How can a binder grip a surface where charged arginines, exposed loop backbone and greasy side chains lie side by side? Each calls for different chemistry, and this site on an SprT-like domain-containing protein from Dolichocephalovirinae presents all three. Every structure and binding effect described here is computed, not measured.

Target sequence: MSIKERDSQRSKLYKAEGVLRSRAARLETVPDIERFIAKVIARAPIQERYGRWLRTPIKVKDGRGRSNAGGHERYITMPLWSRTDHIVLHELAHTLTRRKHGLDVAGHGWQYAAIYLDLVWFGMGREAHDVLKASFKAGKVRFAEPRKRAPLTDEAKAVLAGRLKTARDARLAA

Starting minibinder, 78 residues: SAEEREIQEIIEDIAANFKQGNSQDKVREMIEMMSENLERRVLKAAVRRFLKNVPEGTPEQREVLREYLRRADAADAQ

The predicted pose of the binder on its target:
């Protein structure tokens, strides 16, 4: 029934996120990663935006032997090379994207990128977020719902027409 | 040093990946992801040290590491 969306911006996103490497902090052990995640998800804005999808615990697994770090619905895997805060946030964003949006959306689509930006803000700070956002813009990584030019309702058309007439009338009377 | 610890961690991850019996494609995936997230100098050093000192891996798995070194050396020569 549903058609899985193509992951067309995966490579662009991986390239764009490289700007976070110079700001990244090591998380030495699985317990360190667990504490970092707990701190991020406890932030009030994260709970307000994502709390519905954070009720189920997220396990952190060793990840050694795997070819990459991974963010799954119920767990995150972190090989030794990958244990920095920004990679943890990359994988946590996958967990939240899966829980909030399901498996049919692109793995690194705009839904993912929006969540990742939020997590970087509260996990690494505003400056890291701003740097990542600028890098997404420069790399043409989408991080907001695509805008569709919606037809105006008849009510909205009437309101807009009235506002334009009023402004025109005011200008002419001056 | 922090760099020496990082090199050792990469070596341990490569060894663990090989012990899982991963295909060449999975080994290439690991190397690609490492190369996107680690400095080239550091990853080169780790791969060289692995090939010199660690006997783990099939010839096919180890060949992927040599493929990486050839590419990385060529990139450094430019």
């Amino acid at each position: 029934m549903s058609i899985k969306e193509r992951d067309s911006q995966r490579s662009k996103l991986y390239k764009a996120e490289g700007v976070l490497r110079s700001r990244a902090a090591r998380l030495e052990t699985v317990p360190d990663i667990e504490r970092f995640i707990a701190k991020v998800i406890a932030r009030a804005p994260i709970q307000e935006r994502y709390g519905r999808w954070l009720r189920t615990p997220i396990k952190v697994k060793d990840g050694r032997g795997r070819s990459n770090a991974g963010g799954h619905e119920r767990y995150i895997t972190m090989p030794l090379w990958s244990r920095t805060d920004h990679i943890v946030l990359h994988e946590l964003a996958h967990t939240l994207t899966r829980r909030k949006h399901g498996l049919d959306v692109a793995g690194h689509g705009w839904q993912y990128a929006a969540i990742y930006l939020d997590l970087v803000w509260f996990g690494m700070g505003r400056e890291a977020h701003d740097v990542l956002k600028a890098s997404f813009k420069a790399g043409k990584v989408r991080f907001a719902e695509p805008r569709k030019r919606a037809p105006l309702t008849d009510e909205a058309k009437a309101v807009l027409a009235g506002r334009l007439k009023t402004a025109r009338d005011a200008r002419l009377a001056a | 040093s922090a760099e020496e610890r990082e090199i050792q961690e990469i070596i341990e991850d490569i060894a663990a990946n090989f012990k899982q019996g991963n295909s060449q494609d999975k080994v290439r995936e690991m190397i690609e992801m490492m190369s996107e997230n680690l400095e080239r100098r550091v990853l080169k050093a780790a791969v060289r040290r692995f090939l010199k000192n660690v006997p783990e891996g099939t010839p096919e798995q180890r060949e992927v590491l040599r493929e990486y070194l050839r590419r990385a050396d060529a990139a450094d020569a430019q």

The binder meets the site with its first two helices. Target residues are always labelled as such, and all others belong to the binder. Each mutant is made from and compared with the running best, initially the starting design.

## Mutant 1: M30→T

Q: M30, on helix 2, rests against target loop residue S67. Is binding diminished in the M30→T mutant?

A: Yes, predicted binding is diminished, so M30 stays. Threonine keeps the contact and adds a hydrogen bond to target S67, but N22 loses its bond to the backbone of target G65. The new bond may not repay the disturbance nearby.

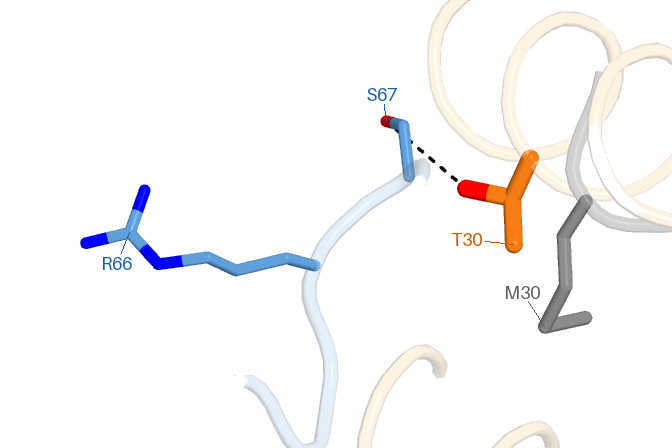
M30→T beside target R66 and S67, with the old side chain gray, the new one orange and target residues blue. Dashes in these pictures mark polar contacts in a single prediction; the discussion ignores those that don't recur across predictions.

## Mutant 2: K26→M

Q: K26, on helix 2, hydrogen-bonds through its backbone to target S67. Should K26→M go into affinity maturation?

A: It is optional, since predicted binding seems unaffected, and K26 stays. Methionine makes the same backbone bond, which probably explains the tie.

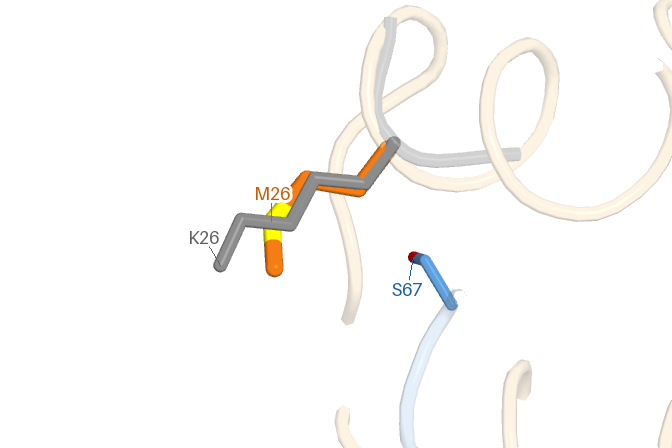
K26→M beside target S67.

## Mutant 3: N17→Y

Q: N17, on helix 1, hydrogen-bonds to target S67 and the backbone of target G65. How does N17→Y change binding?

A: It severely erodes predicted binding and is set aside. The mutant cannot be placed reliably on the target. A bulky ring plausibly cannot reproduce the small amide's bonds to the loop.

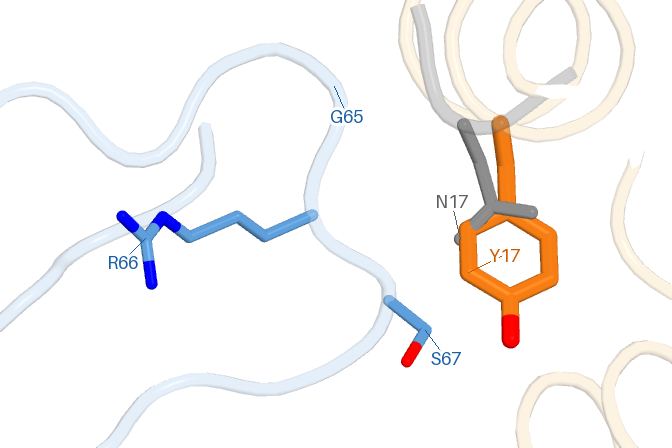
N17→Y with target G65, R66 and S67.

## Mutant 4: A16→Y and N37→M

Q: A16, on helix 1, touches target R64, while N37, on helix 2, lies against target W81 and I87. Might a mutant with A16→Y and N37→M bind more poorly?

A: Yes, far poorer binding is expected, and neither mutation is kept. Crowding by a larger side chain is possible, but no dependable structure emerges, and neither change can be singled out.

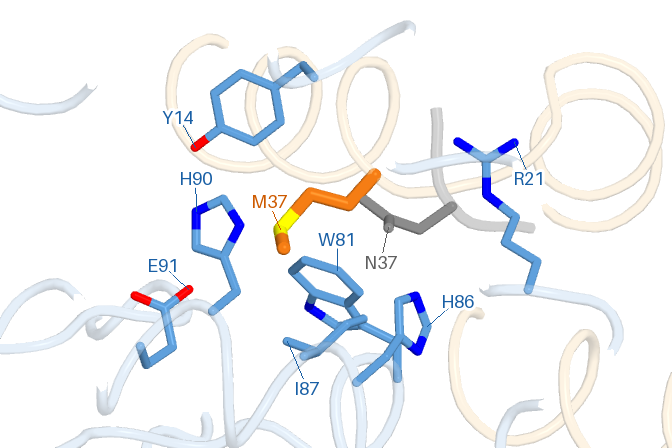
N37→M among target residues including Y14, R21, W81 and I87.

## Mutant 5: M30→L and M34→W

Q: On helix 2, M30 contacts target S67 and M34 contacts target W81. What is the likely effect of M30→L with M34→W?

A: A loss in binding is predicted, so both methionines stay. How this mutant sits is uncertain. Branched leucine or bulky tryptophan may fit less easily than flexible methionine.

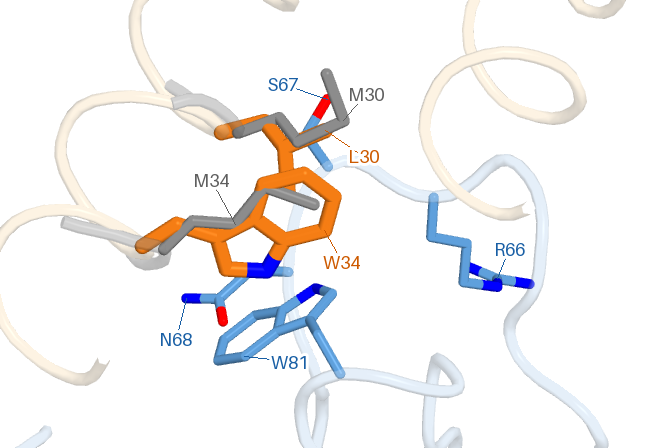
M30→L and M34→W laid onto the earlier design's pose, with target R66, S67, N68 and W81.

## Mutant 6: M30→Q

Q: M30→Q puts an amide of similar length in place of the methionine against target S67. True or false: this mutant would outperform the running best.

A: False, it is predicted to underperform badly, and M30 stays. No trustworthy binding arrangement is found. Taken with the threonine result, this suggests that position 30 prefers a nonpolar side chain, even beside a serine.

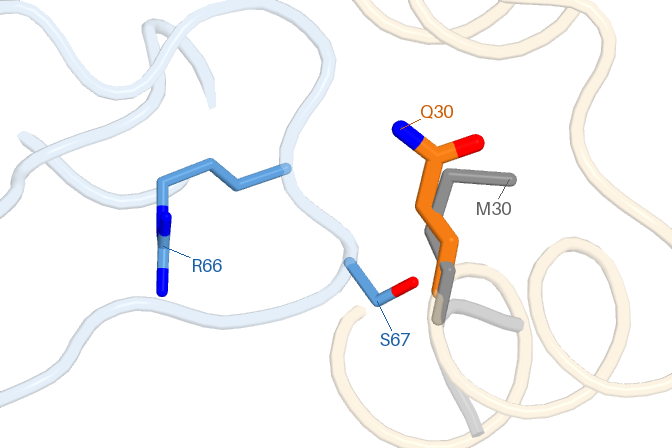
M30→Q near target R66 and S67.

## Mutant 7: D13→E

Q: D13, on helix 1, nestles against target P79, L80 and W81 and hydrogen-bonds to the backbone of the latter two. Is binding diminished by D13→E?

A: Yes, predicted binding is greatly diminished, so D13 stays. The new contacts cannot be assigned with confidence. Because the charge is unchanged, geometry is the likely cause: one extra methylene could carry the carboxylate past the backbone NH groups.

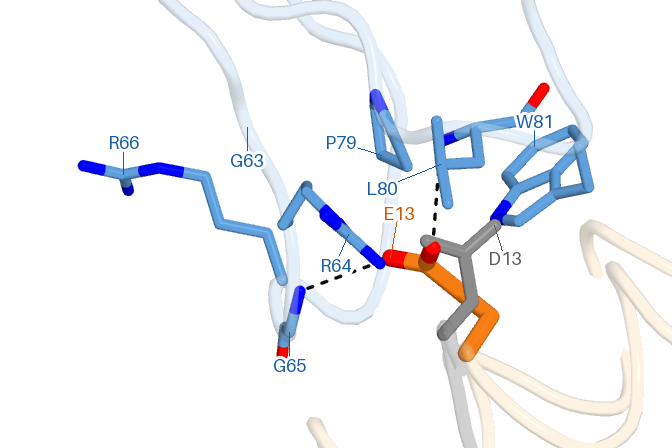
D13→E with target G63 to R66 and P79 to W81.

## Mutant 8: D13→E and K26→G

Q: D13 holds the backbone of target L80 and W81, and the backbone of K26 bonds to target S67. Should D13→E and K26→G go forward together?

A: No, the pair seems to undermine predicted binding severely, leaving no reliable structure. Glycine can loosen a helix, but D13→E alone already gives a large loss, so the part played by K26→G is unknown.

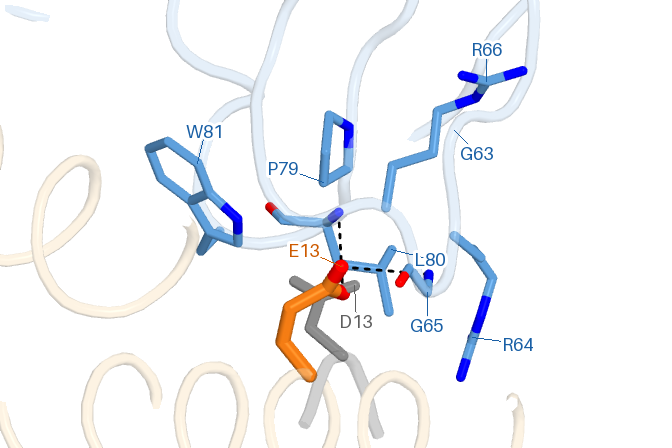
D13→E near target residues including R64, P79, L80 and W81.

## Mutant 9: E9→M

Q: E9, on helix 1, forms a salt bridge with target R26 and touches target L80, while lying near the like charge of target E28. Briefly, how does E9→M change binding?

A: It greatly boosts predicted binding, and this mutant becomes the running best. M9 lies against target R26 and L80, and Q20 gains a hydrogen bond to the backbone of target R64. Nonpolar contact and relief from repulsion may outweigh the salt bridge as glutamate makes it.

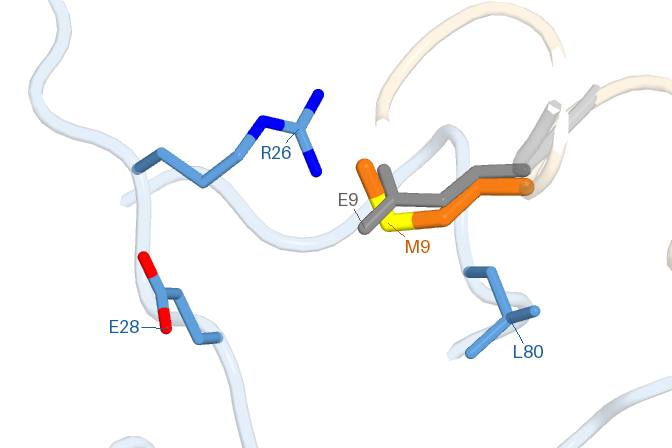
E9→M with target R26, E28 and L80.

## Mutant 10: E29→Q

Q: E29, on helix 2, leans on target S67. Might the E29→Q mutant be expected to bind more poorly?

A: No, similar binding is expected, and E29 stays. Glutamine only grazes target S67, suggesting that neither this contact nor the charge matters much.

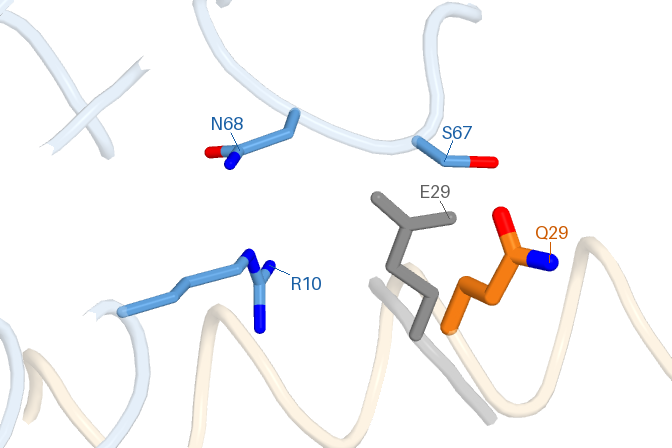
E29→Q with target R10, S67 and N68.

## Mutant 11: K26→Y

Q: K26 reaches target S67 through a hydrogen bond from its own backbone. What is the likely effect of K26→Y?

A: A large loss in binding is predicted, so K26 stays. Tyrosine presses against target R66 and S67 and bonds to the latter's backbone, but Q20 loses its bond to target R64. Since methionine is tolerated here, the ring may be shifting the fit along the loop.

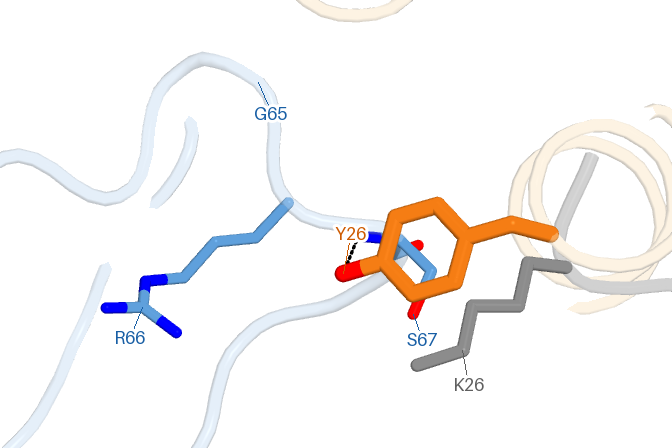
K26→Y beside target G65, R66 and S67.

## Mutant 12: A16→E

Q: A16 sits against target R64. True or false: the A16→E mutant would outperform the running best.

A: False, the two are predicted to tie, and A16 stays. Glutamate touches target R64 and G65 but forms no salt bridge. Opposite charges evidently need more than proximity to help.

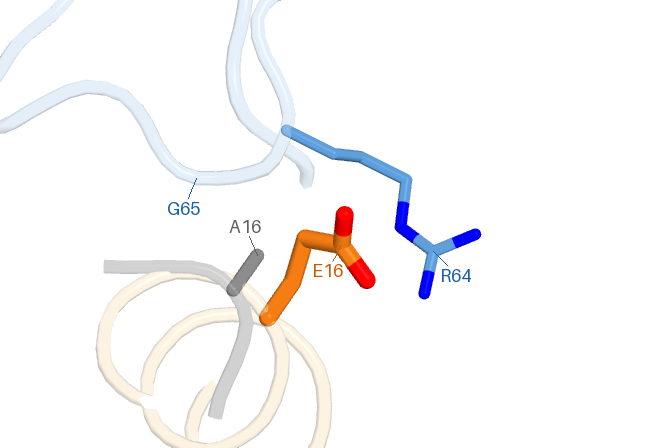
A16→E beside target R64 and G65.

## Mutant 13: E36→S

Q: E36, on helix 2, hydrogen-bonds through its backbone to target helix residue R21. Is binding diminished in the E36→S mutant?

A: No, predicted binding is enhanced, and S36 joins M9 in the running best. Serine makes only faint contact with target R21 in this model, so the contacts do not explain the gain.

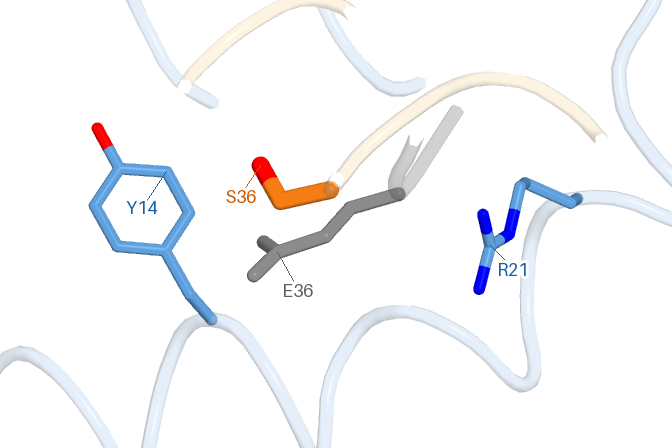
E36→S near target Y14 and R21.

## Mutant 14: M30→N and L38→D

Q: M30 meets target S67, and L38, in the loop after helix 2, rests on target W81. Should M30→N and L38→D go into affinity maturation?

A: No, together they are predicted to undermine binding severely, and the bound arrangement is unresolved. Both make a nonpolar side chain polar, which probably raises the cost of burial, but their effects cannot be separated.

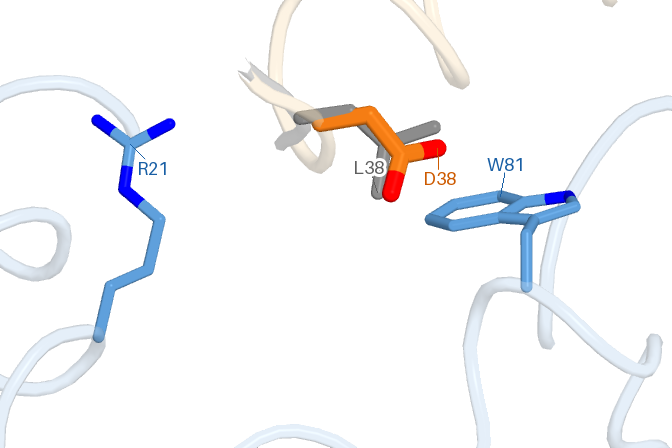
L38→D laid onto the earlier design's pose, with target R21 and W81.

## Mutant 15: N17→F

Q: In the running best, N17 touches target G65 and hydrogen-bonds to its backbone. In short, what does N17→F do to binding?

A: It sharply erodes predicted binding, so N17 stays. Phenylalanine lies along target G65, R66 and S67 but cannot replace the amide's bond. Q20, N22 and K26 also lose their bonds to this loop, suggesting that the ring disrupts a whole polar network.

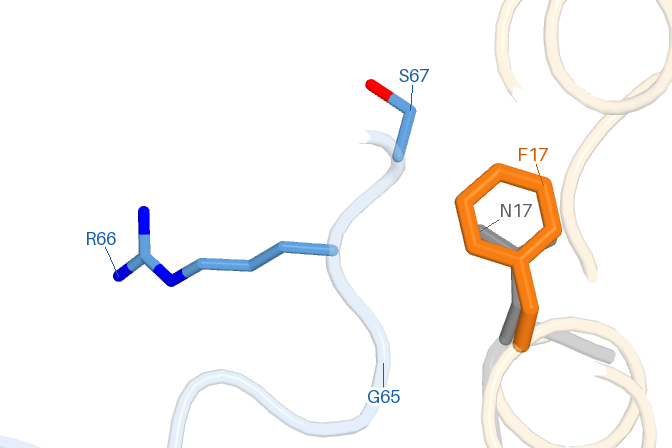
N17→F with target G65, R66 and S67.

## Mutant 16: N37→H

Q: N37 now contacts target W81 and bonds through its backbone to target R21. Might the N37→H mutant bind more poorly?

A: Yes, poorer binding is expected, and N37 stays. Histidine keeps those contacts and adds target Y14, I87 and H90, while S36 also reaches target Y14. However, N17 lets go of target G65, and Q20 loses its bond to target R64. A closer fit here may tilt the binder away from that loop.

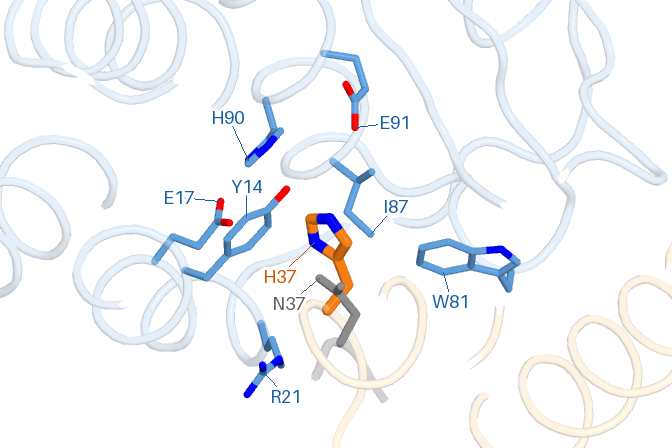
N37→H among target residues including Y14, R21, W81, I87 and H90.

## Mutant 17: E6→L and M9→D

Q: On helix 1, E6 has no lasting target contact, while M9 lies against target R26 and L80. What is the likely effect of E6→L with M9→D?

A: A gain in binding is predicted, and both mutations enter the running best. L6 just brushes target R26 and W81. D9 touches target L80 and restores the salt bridge to target R26, though it sits near the like charge of target E28. Aspartate may place its charge better than glutamate does, or leucine may supply the benefit; neither is tested alone.

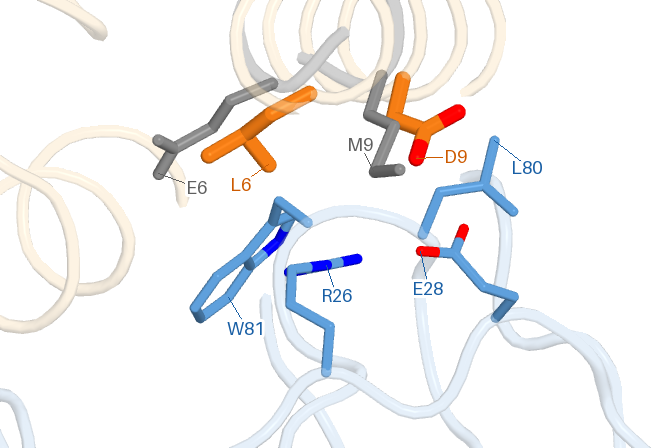
E6→L and M9→D with target R26, E28, L80 and W81.

## What the predictions favor

The overall best design carries E6→L, E9→D and E36→S relative to the start. It is predicted to bind far better than the start, and its interface is modelled with confidence.

Final sequence: SAEERLIQDIIEDIAANFKQGNSQDKVREMIEMMSSNLERRVLKAAVRRFLKNVPEGTPEQREVLREYLRRADAADAQ

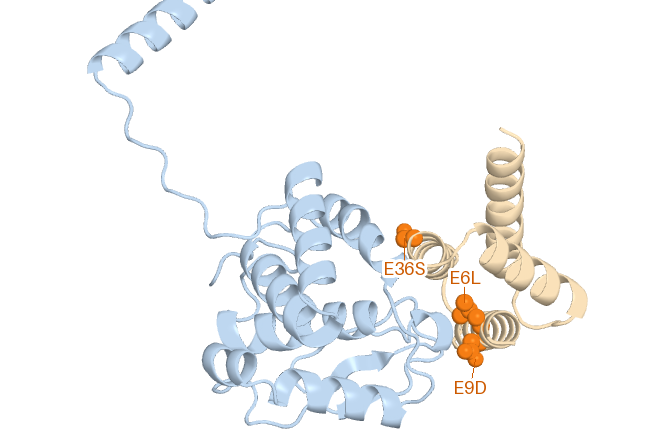
The final complex, with the target pale blue, the binder pale orange and side chains that differ from the start as orange spheres.

The predictions favor short polar side chains facing the target's loop backbone: aspartate at 13 for target L80 and W81, and asparagine at 17 for target G65, supported by Q20 bonding to target R64. On helix 2, they favor methionine at 30 against target S67, while M33, M34 and N37 cover target W81.

Around this core, R5, D9 and E12 form salt bridges with target E28, R26 and R64, respectively. Position 9 does better with methionine, or with aspartate alongside L6, than with glutamate, and position 36 prefers serine to glutamate. A16→E, K26→M and E29→Q make little predicted difference.

The predictions argue against lengthening D13, making position 30 polar, or placing aromatic rings at 17, 26 or 37. Added contact repeatedly fails to improve modelled binding when it comes with lost hydrogen bonds to the target's R64 to S67 loop.